Q: The target is a HEAT repeat-containing protein from Actinomycetes, possibly a single domain of it: MTAAKRFERAMRLMRRHDPQSQEDGFRLLLPHAADHVGELLQAFADEHDHGLRCWLLELIGAARSPAALPLLVEQLHGDDTSLREWAARGLRLLDTKPAREHLWRARADGLIG

The starting design is an antibody Fv, numbered sequentially along each chain: VH: QVQLVQSGAEVKKPGSSVKVSCKASGGTLRKLAISWVRQAPGQGLEWMGWIFLMMDRLNYAQKFQGRVIITADESSNTAYMELNSLKSEDTAVYYCAKAGSGDDGGFPYFFRSALDIWGQGTMVTVSS VL: DIVLTQTPLSLPVSLGDQASISCRSSQSLLYNDGNNYLHWYLQKPGQSPKLLIYKTSNRASGVPDRFSGSGSGTDFTLKISRVEAEDLGVYFCSQSYQFFYGTFGAGTKLELK

Backbone model:
Amino acid sequence: MTAAKRFERAMRLMRRHDPQSQEDGFRLLLPHAADHVGELLQAFADEHDHGLRCWLLELIGAARSPAALPLLVEQLHGDDTSLREWAARGLRLLDTKPAREHLWRARADGLIG
Amino acid sequence: QVQLVQSGAEVKKPGSSVKVSCKASGGTLRKLAISWVRQAPGQGLEWMGWIFLMMDRLNYAQKFQGRVIITADESSNTAYMELNSLKSEDTAVYYCAKAGSGDDGGFPYFFRSALDIWGQGTMVTVSS
Amino acid sequence: DIVLTQTPLSLPVSLGDQASISCRSSQSLLYNDGNNYLHWYLQKPGQSPKLLIYKTSNRASGVPDRFSGSGSGTDFTLKISRVEAEDLGVYFCSQSYQFFYGTFGAGTKLELK
């Protein structure tokens, strides 16, 4: 299965309403998140369903890509408690100097624990 | 350091409902994936369902679909399991337990589905 | 559902014996990350289950090194090198390969002869 077909199929599954299909799509992408950073960032930007946004942000963090830093920082400072925690986790996984600095600041400001 | 403390034993009539509580301490409920497991006297363990607020996930075992309701109250840091239309075969100890958050890269669904902290159990007796 | 079959169902021992408990899965528990999602629990009389071994061979915190787990795919073993009185109780294997929920083996009662 090509990378493009993998992403398309996974997103189709994750956008279904049944939990099994959503988890099947997540499991299909998780080992390959690094191959799909741009697509994941765009999908998160376009998505309105809170649960799916959480799944996508977890996948973006799993990609461990510096390209995700702006989004992870944005969600770290947002008003959604779940997305803030997933963003913090993504920054811990990324573990670059800027990521660590943002985490230190957010913790000092009481945004995360 | 997470601890799960459950509500006390209950005696119920067939056809009624029970709601068991599971209060977390040493951790924020939102960050815990909480499962409910029961054990009939002299029997094995039966997975009933789980809730994970951080991902907006809630799932029930097929056997209990339509009879079980799992909820959470973040203000009291407490999860609940309600079982409806009780039968004598529902007599069991009901446990809450959390998925582990070990060093597995921190993905709760793949790396922490082993249940590392268990509540003390709640005996529910259904008798006519 | 994945069915886990434990053998034996009852294992009489003397203190100091080596004990071996088998768990067989109806399908492979080997995920594409190289891990087998098979776990072991001990339930002592009157207590809640306690996690012993996760992902086949990893001891949980505080579990003595006389406990060891092994296996791959469908066949798994828990060994206790020298049984102590505190080890008596019922041992359950459990799988978390199924993302929605796990299943448990029927249990093996470790008891004195």

How does it sit?

A: Every structure and binding effect here is computed rather than measured. Heavy-chain Met54 and Met55 lie against target Trp86, with Met55 also reaching target Trp55. Heavy-chain Arg30, Lys31 and Asp56 make polar contacts with target Ser82, Glu85 and His50, respectively. Light-chain Phe99 and Phe100 rest on target Glu23.

Q: What do heavy-chain M55E and Y109N do with light-chain S96W?

A: They are predicted to weaken binding. Heavy-chain Met55 originally contacts target Cys54, Trp55 and Trp86, a nonpolar patch that probably suits a charge poorly. The variant has no reliable pose, so its contacts are unknown.

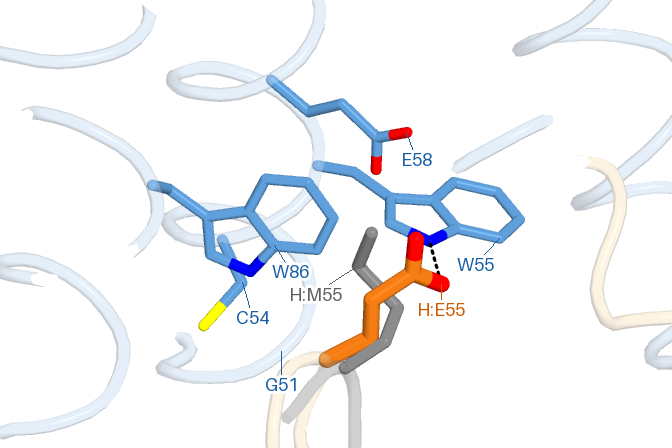
Heavy-chain M55E, old side chain gray and new orange, with target residues including Cys54, Trp55 and Trp86 in blue. Dashes in these pictures mark polar contacts in a single prediction; the description keeps to bonds found in a majority of the models.

Q: And heavy-chain R30P with F110L?

A: The pair is expected to reduce affinity. Proline removes the arginine that meets target Thr81 and Ser82, while leucine offers target Leu30 less surface. Either could matter, and the new placement is uncertain.

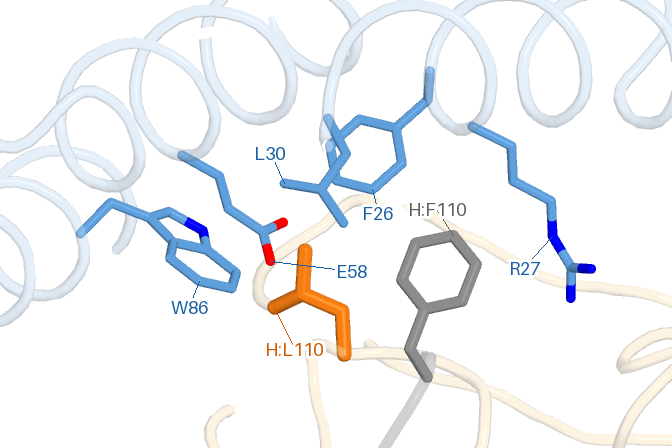
Heavy-chain F110L, overlaid on the earlier pose near target Phe26, Arg27 and Leu30.

Q: What about light-chain Y97V alone?

A: It is predicted to strengthen binding, and this becomes the working design. The tyrosine has no lasting contact, whereas the valine's backbone hydrogen-bonds to target Gln20. Heavy-chain Arg112 and light-chain Tyr31 gain contacts with target Asp24, while light-chain Phe99 leaves target Glu23 and Trp55. The smaller side chain may let the loops settle differently.

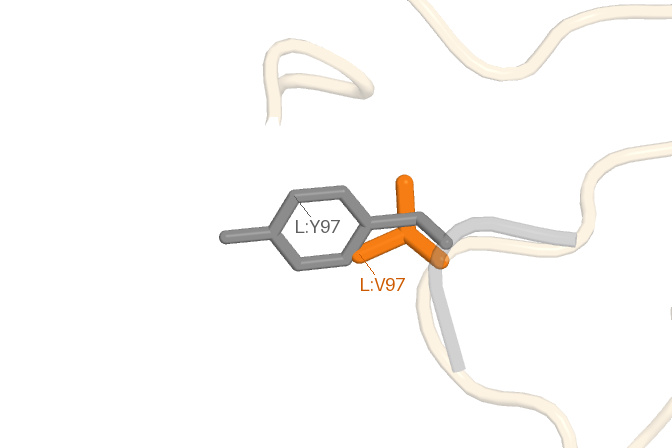
Light-chain Y97V, with the old binder overlaid on the new pose.

Q: How do heavy-chain P108S and A114G fare?

A: They are predicted to be neutral and are not kept. Neither position holds the target steadily, before or after. Some contacts elsewhere disappear, including the salt bridge from heavy-chain Arg112 to target Asp24, at no evident cost.

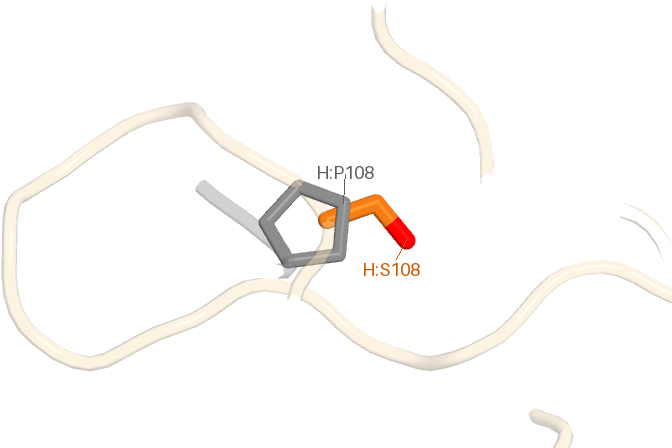
Heavy-chain P108S, with the old binder superimposed on the new pose.

Q: What of heavy-chain R30N and F110W with light-chain F100N?

A: This design is expected to reduce affinity sharply. It alters the residues touching target Thr81, Ser82, Arg27 and Pro19 all at once. Without a dependable pose, lost packing cannot be told apart from crowding by the tryptophan.

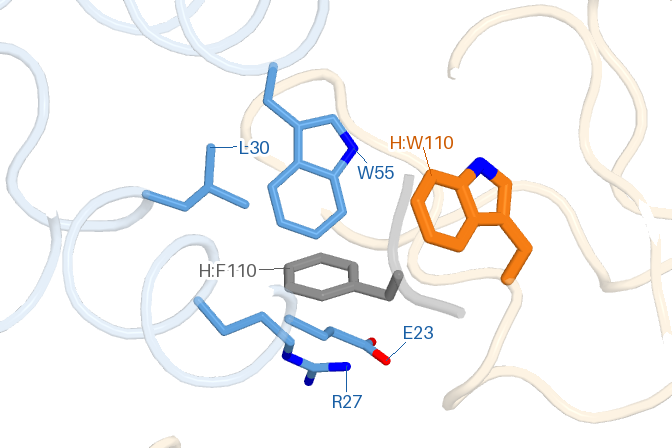
Heavy-chain F110W, placed on the earlier pose near target Glu23, Arg27, Leu30 and Trp55.

Q: And light-chain Y31N with F99L?

A: They are predicted to be strongly deleterious. In the working design, light-chain Tyr31 hydrogen-bonds to target Asp24 and lies against target Arg27, while light-chain Phe99 only grazes target Gln20. Asparagine may be too short to replace the tyrosine, though no trustworthy pose shows this.

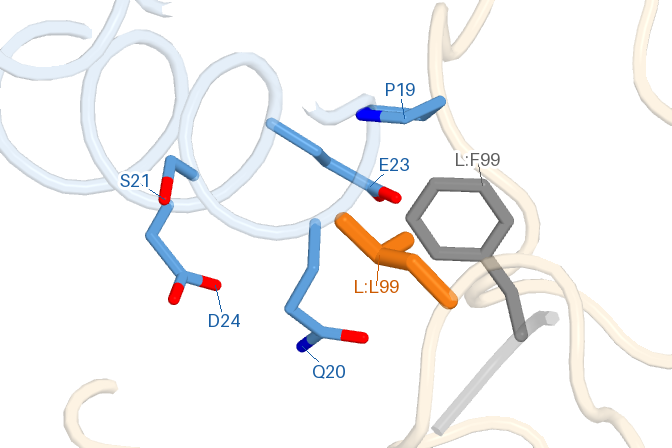
Light-chain F99L, overlaid on the earlier pose near target Gln20, Glu23 and Asp24.

Q: What happens with heavy-chain M54D and F107T plus light-chain Y37D?

A: Binding is predicted to weaken greatly. Beforehand, heavy-chain Met54 and Phe107 both cover target Trp86, and light-chain Tyr37 hydrogen-bonds to target Arg27. The new arrangement is unresolved, but lost nonpolar surface and an aspartate beside target Glu85 are plausible costs.

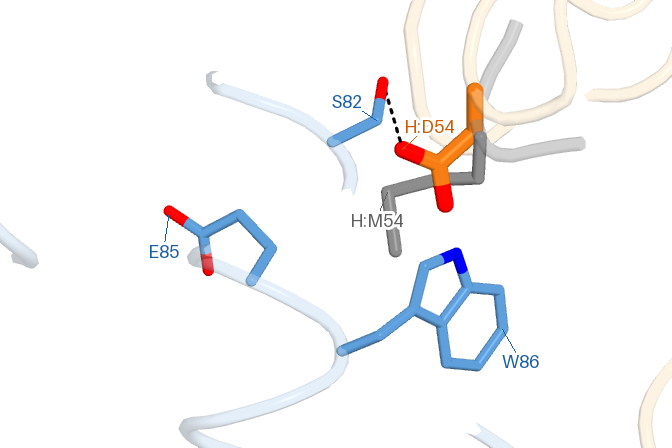
Heavy-chain M54D beside target Ser82, Glu85 and Trp86.

Q: How about heavy-chain M54L with R57K?

A: These are expected to enhance affinity, and both enter the working design. Leucine keeps methionine's contacts with target Glu85 and Trp86 and adds target Ser82. Lysine retains the hydrogen bond to target Gln22 but leans on target Trp55 instead of Pro19. Either may improve the fit while preserving the position's chemistry.

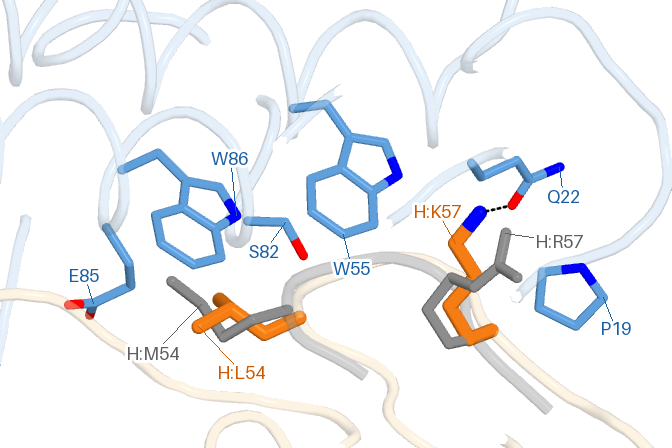
Heavy-chain M54L and R57K with target Gln22, Trp55, Ser82 and Trp86.

Q: What do heavy-chain F111E and light-chain N32Y do?

A: They are predicted to be deleterious. Heavy-chain Phe111 sits against target Glu23 and Trp55, whereas glutamate makes no stable contact, perhaps repelled by that acidic neighbour. The new tyrosine settles on target Arg27, but heavy-chain Gly106 loses its backbone hydrogen bond to target Arg89.

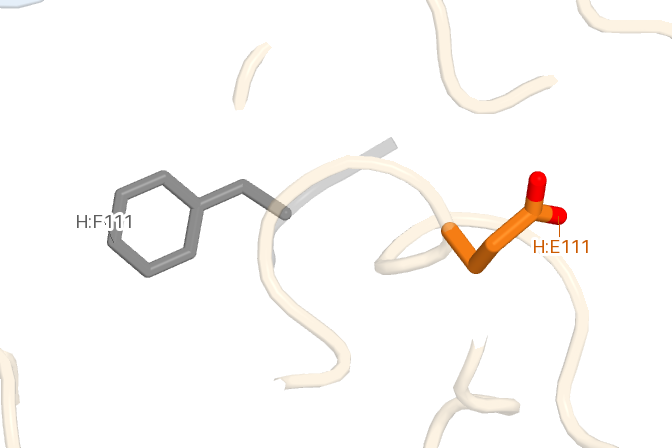
Heavy-chain F111E, with the old binder overlaid on the new pose.

Q: And heavy-chain M55W and N59I with light-chain N32Q?

A: The combination is predicted to be beneficial and is carried forward. The new tryptophan gives up target Cys54, stays against target Trp55 and Trp86, and hydrogen-bonds to target Glu58. An aromatic ring bearing a donor plausibly suits that mixed patch. Isoleucine keeps the contact with target Pro19, and the longer glutamine reaches the backbone of target Asp24. This design alone cannot apportion the gain.

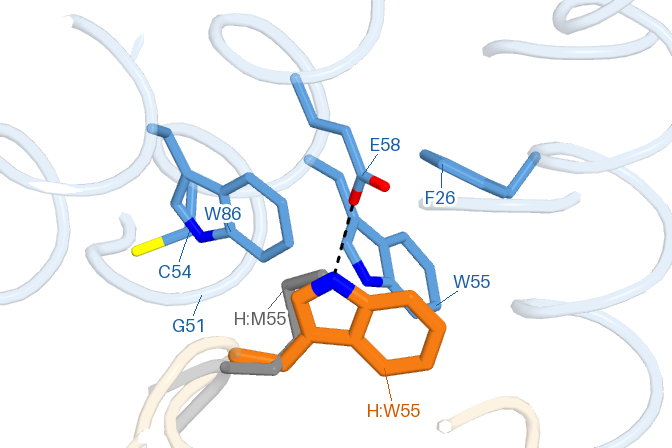
Heavy-chain M55W among target Trp55, Glu58 and Trp86.

Q: What about heavy-chain Y109Q with light-chain F99L?

A: Affinity is expected to fall steeply. Heavy-chain Tyr109 hydrogen-bonds to target Glu58 and Arg89 and rests on target Trp86, while glutamine merely brushes target Arg27. The leucine adds packing against target Gln20 and Glu23, so losing the tyrosine seems the likelier cause, although neither edit is isolated.

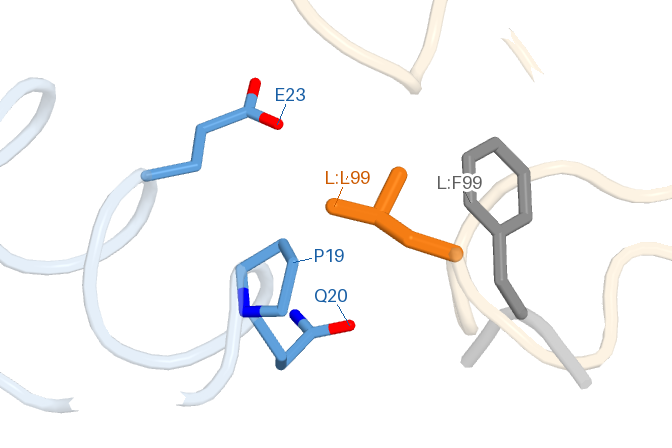
Light-chain F99L beside target Pro19, Gln20 and Glu23.

Q: How do heavy-chain R112Y and light-chain F100Y fare?

A: They are predicted to strengthen binding and join the working design. The heavy-chain edit surrenders salt bridges to target Glu23 and Asp24 with no steady replacement. Light-chain Tyr100 stays on target Pro19 and adds packing and a hydrogen bond to target Glu23, which may outweigh that loss.

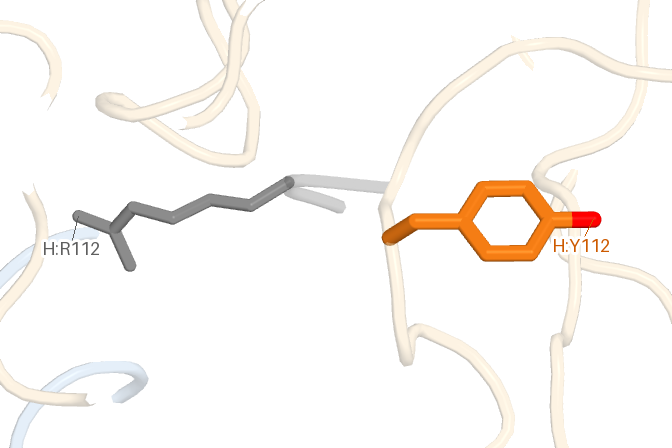
Heavy-chain R112Y, with the old binder superimposed on the new pose.

Q: What of heavy-chain G106L with light-chain Y31Q and Q98R?

A: Together they are expected to enhance affinity, and all are kept. Light-chain Gln98 hardly reaches target Gln20, whereas arginine lies along it and forms salt bridges with target Glu23 and Asp24, plausibly replacing the charge removed by heavy-chain R112Y. Light-chain Gln31 releases target Asp24 and hydrogen-bonds to target Arg27. Heavy-chain Leu106 preserves the backbone bond to target Arg89.

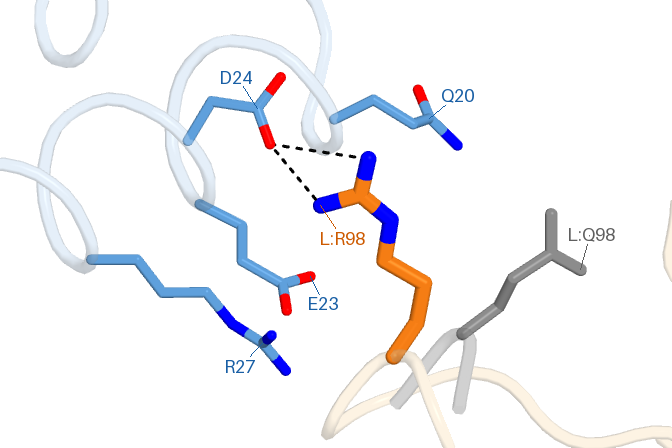
Light-chain Q98R near target Gln20, Glu23 and Asp24, with the old binder overlaid on the new pose.

Q: And heavy-chain W55M with P108S?

A: That pair is predicted to weaken binding. Methionine still contacts both target tryptophans but lacks the hydrogen bond to target Glu58. Heavy-chain Pro108 by now rests on target Phe26 and Leu30, and serine loses that packing.

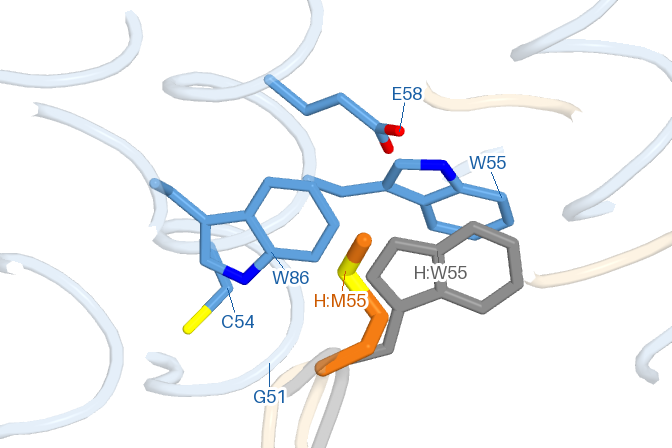
Heavy-chain W55M with target Gly51, Cys54, Trp55, Glu58 and Trp86.

Q: What does heavy-chain W55M do alone?

A: It is predicted to be strongly deleterious, which supports tryptophan here. The hydrogen bond to target Glu58 goes, as do heavy-chain Leu53's backbone bond to target Ser82 and heavy-chain Asp56's packing against target His50. The contacts do not clearly explain why the loss is milder alongside heavy-chain P108S.

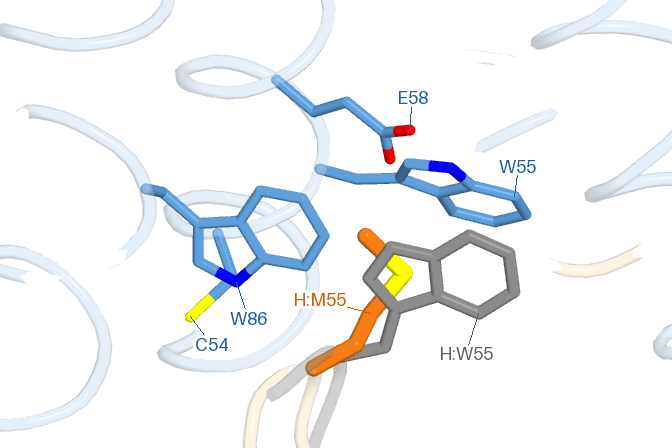
Heavy-chain W55M beside target Cys54, Trp55, Glu58 and Trp86.

Q: Which design comes out best overall?

A: The working design, which has a confidently modelled interface and is predicted to bind far more strongly than the start: VH: QVQLVQSGAEVKKPGSSVKVSCKASGGTLRKLAISWVRQAPGQGLEWMGWIFLLWDKLIYAQKFQGRVIITADESSNTAYMELNSLKSEDTAVYYCAKAGSGDDGLFPYFFYSALDIWGQGTMVTVSS VL: DIVLTQTPLSLPVSLGDQASISCRSSQSLLQQDGNNYLHWYLQKPGQSPKLLIYKTSNRASGVPDRFSGSGSGTDFTLKISRVEAEDLGVYFCSQSVRFYYGTFGAGTKLELK

It carries heavy-chain M54L, M55W, R57K, N59I, G106L and R112Y, and light-chain Y31Q, N32Q, Y97V, Q98R and F100Y.

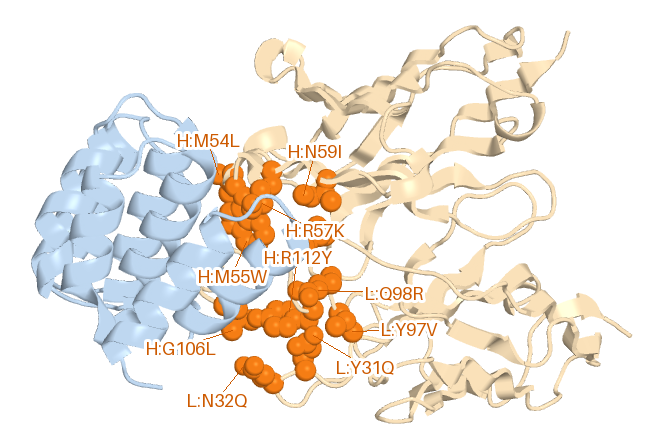
The final complex, target pale blue and binder pale orange, with side chains that differ from the start as orange spheres.

Q: What does this target want from a binder?

A: The predictions favor nonpolar cover for target Trp55 and Trp86, from heavy-chain Leu54 and especially heavy-chain Trp55, which also hydrogen-bonds to target Glu58. Along target Pro19 to Arg27, they favor a small light-chain Val97, a positive light-chain Arg98 facing the acidic residues, aromatics at light-chain 99 and 100, and a hydrogen-bonding side chain at light-chain 31. Only heavy-chain Trp55 and light-chain Val97 have support from single edits.

They also favor keeping heavy-chain Arg30 and the aromatics at heavy-chain 107 and 109 to 111. They disfavor acidic side chains at heavy-chain 54, 55 and 111, where the target already presents glutamates beside its tryptophans.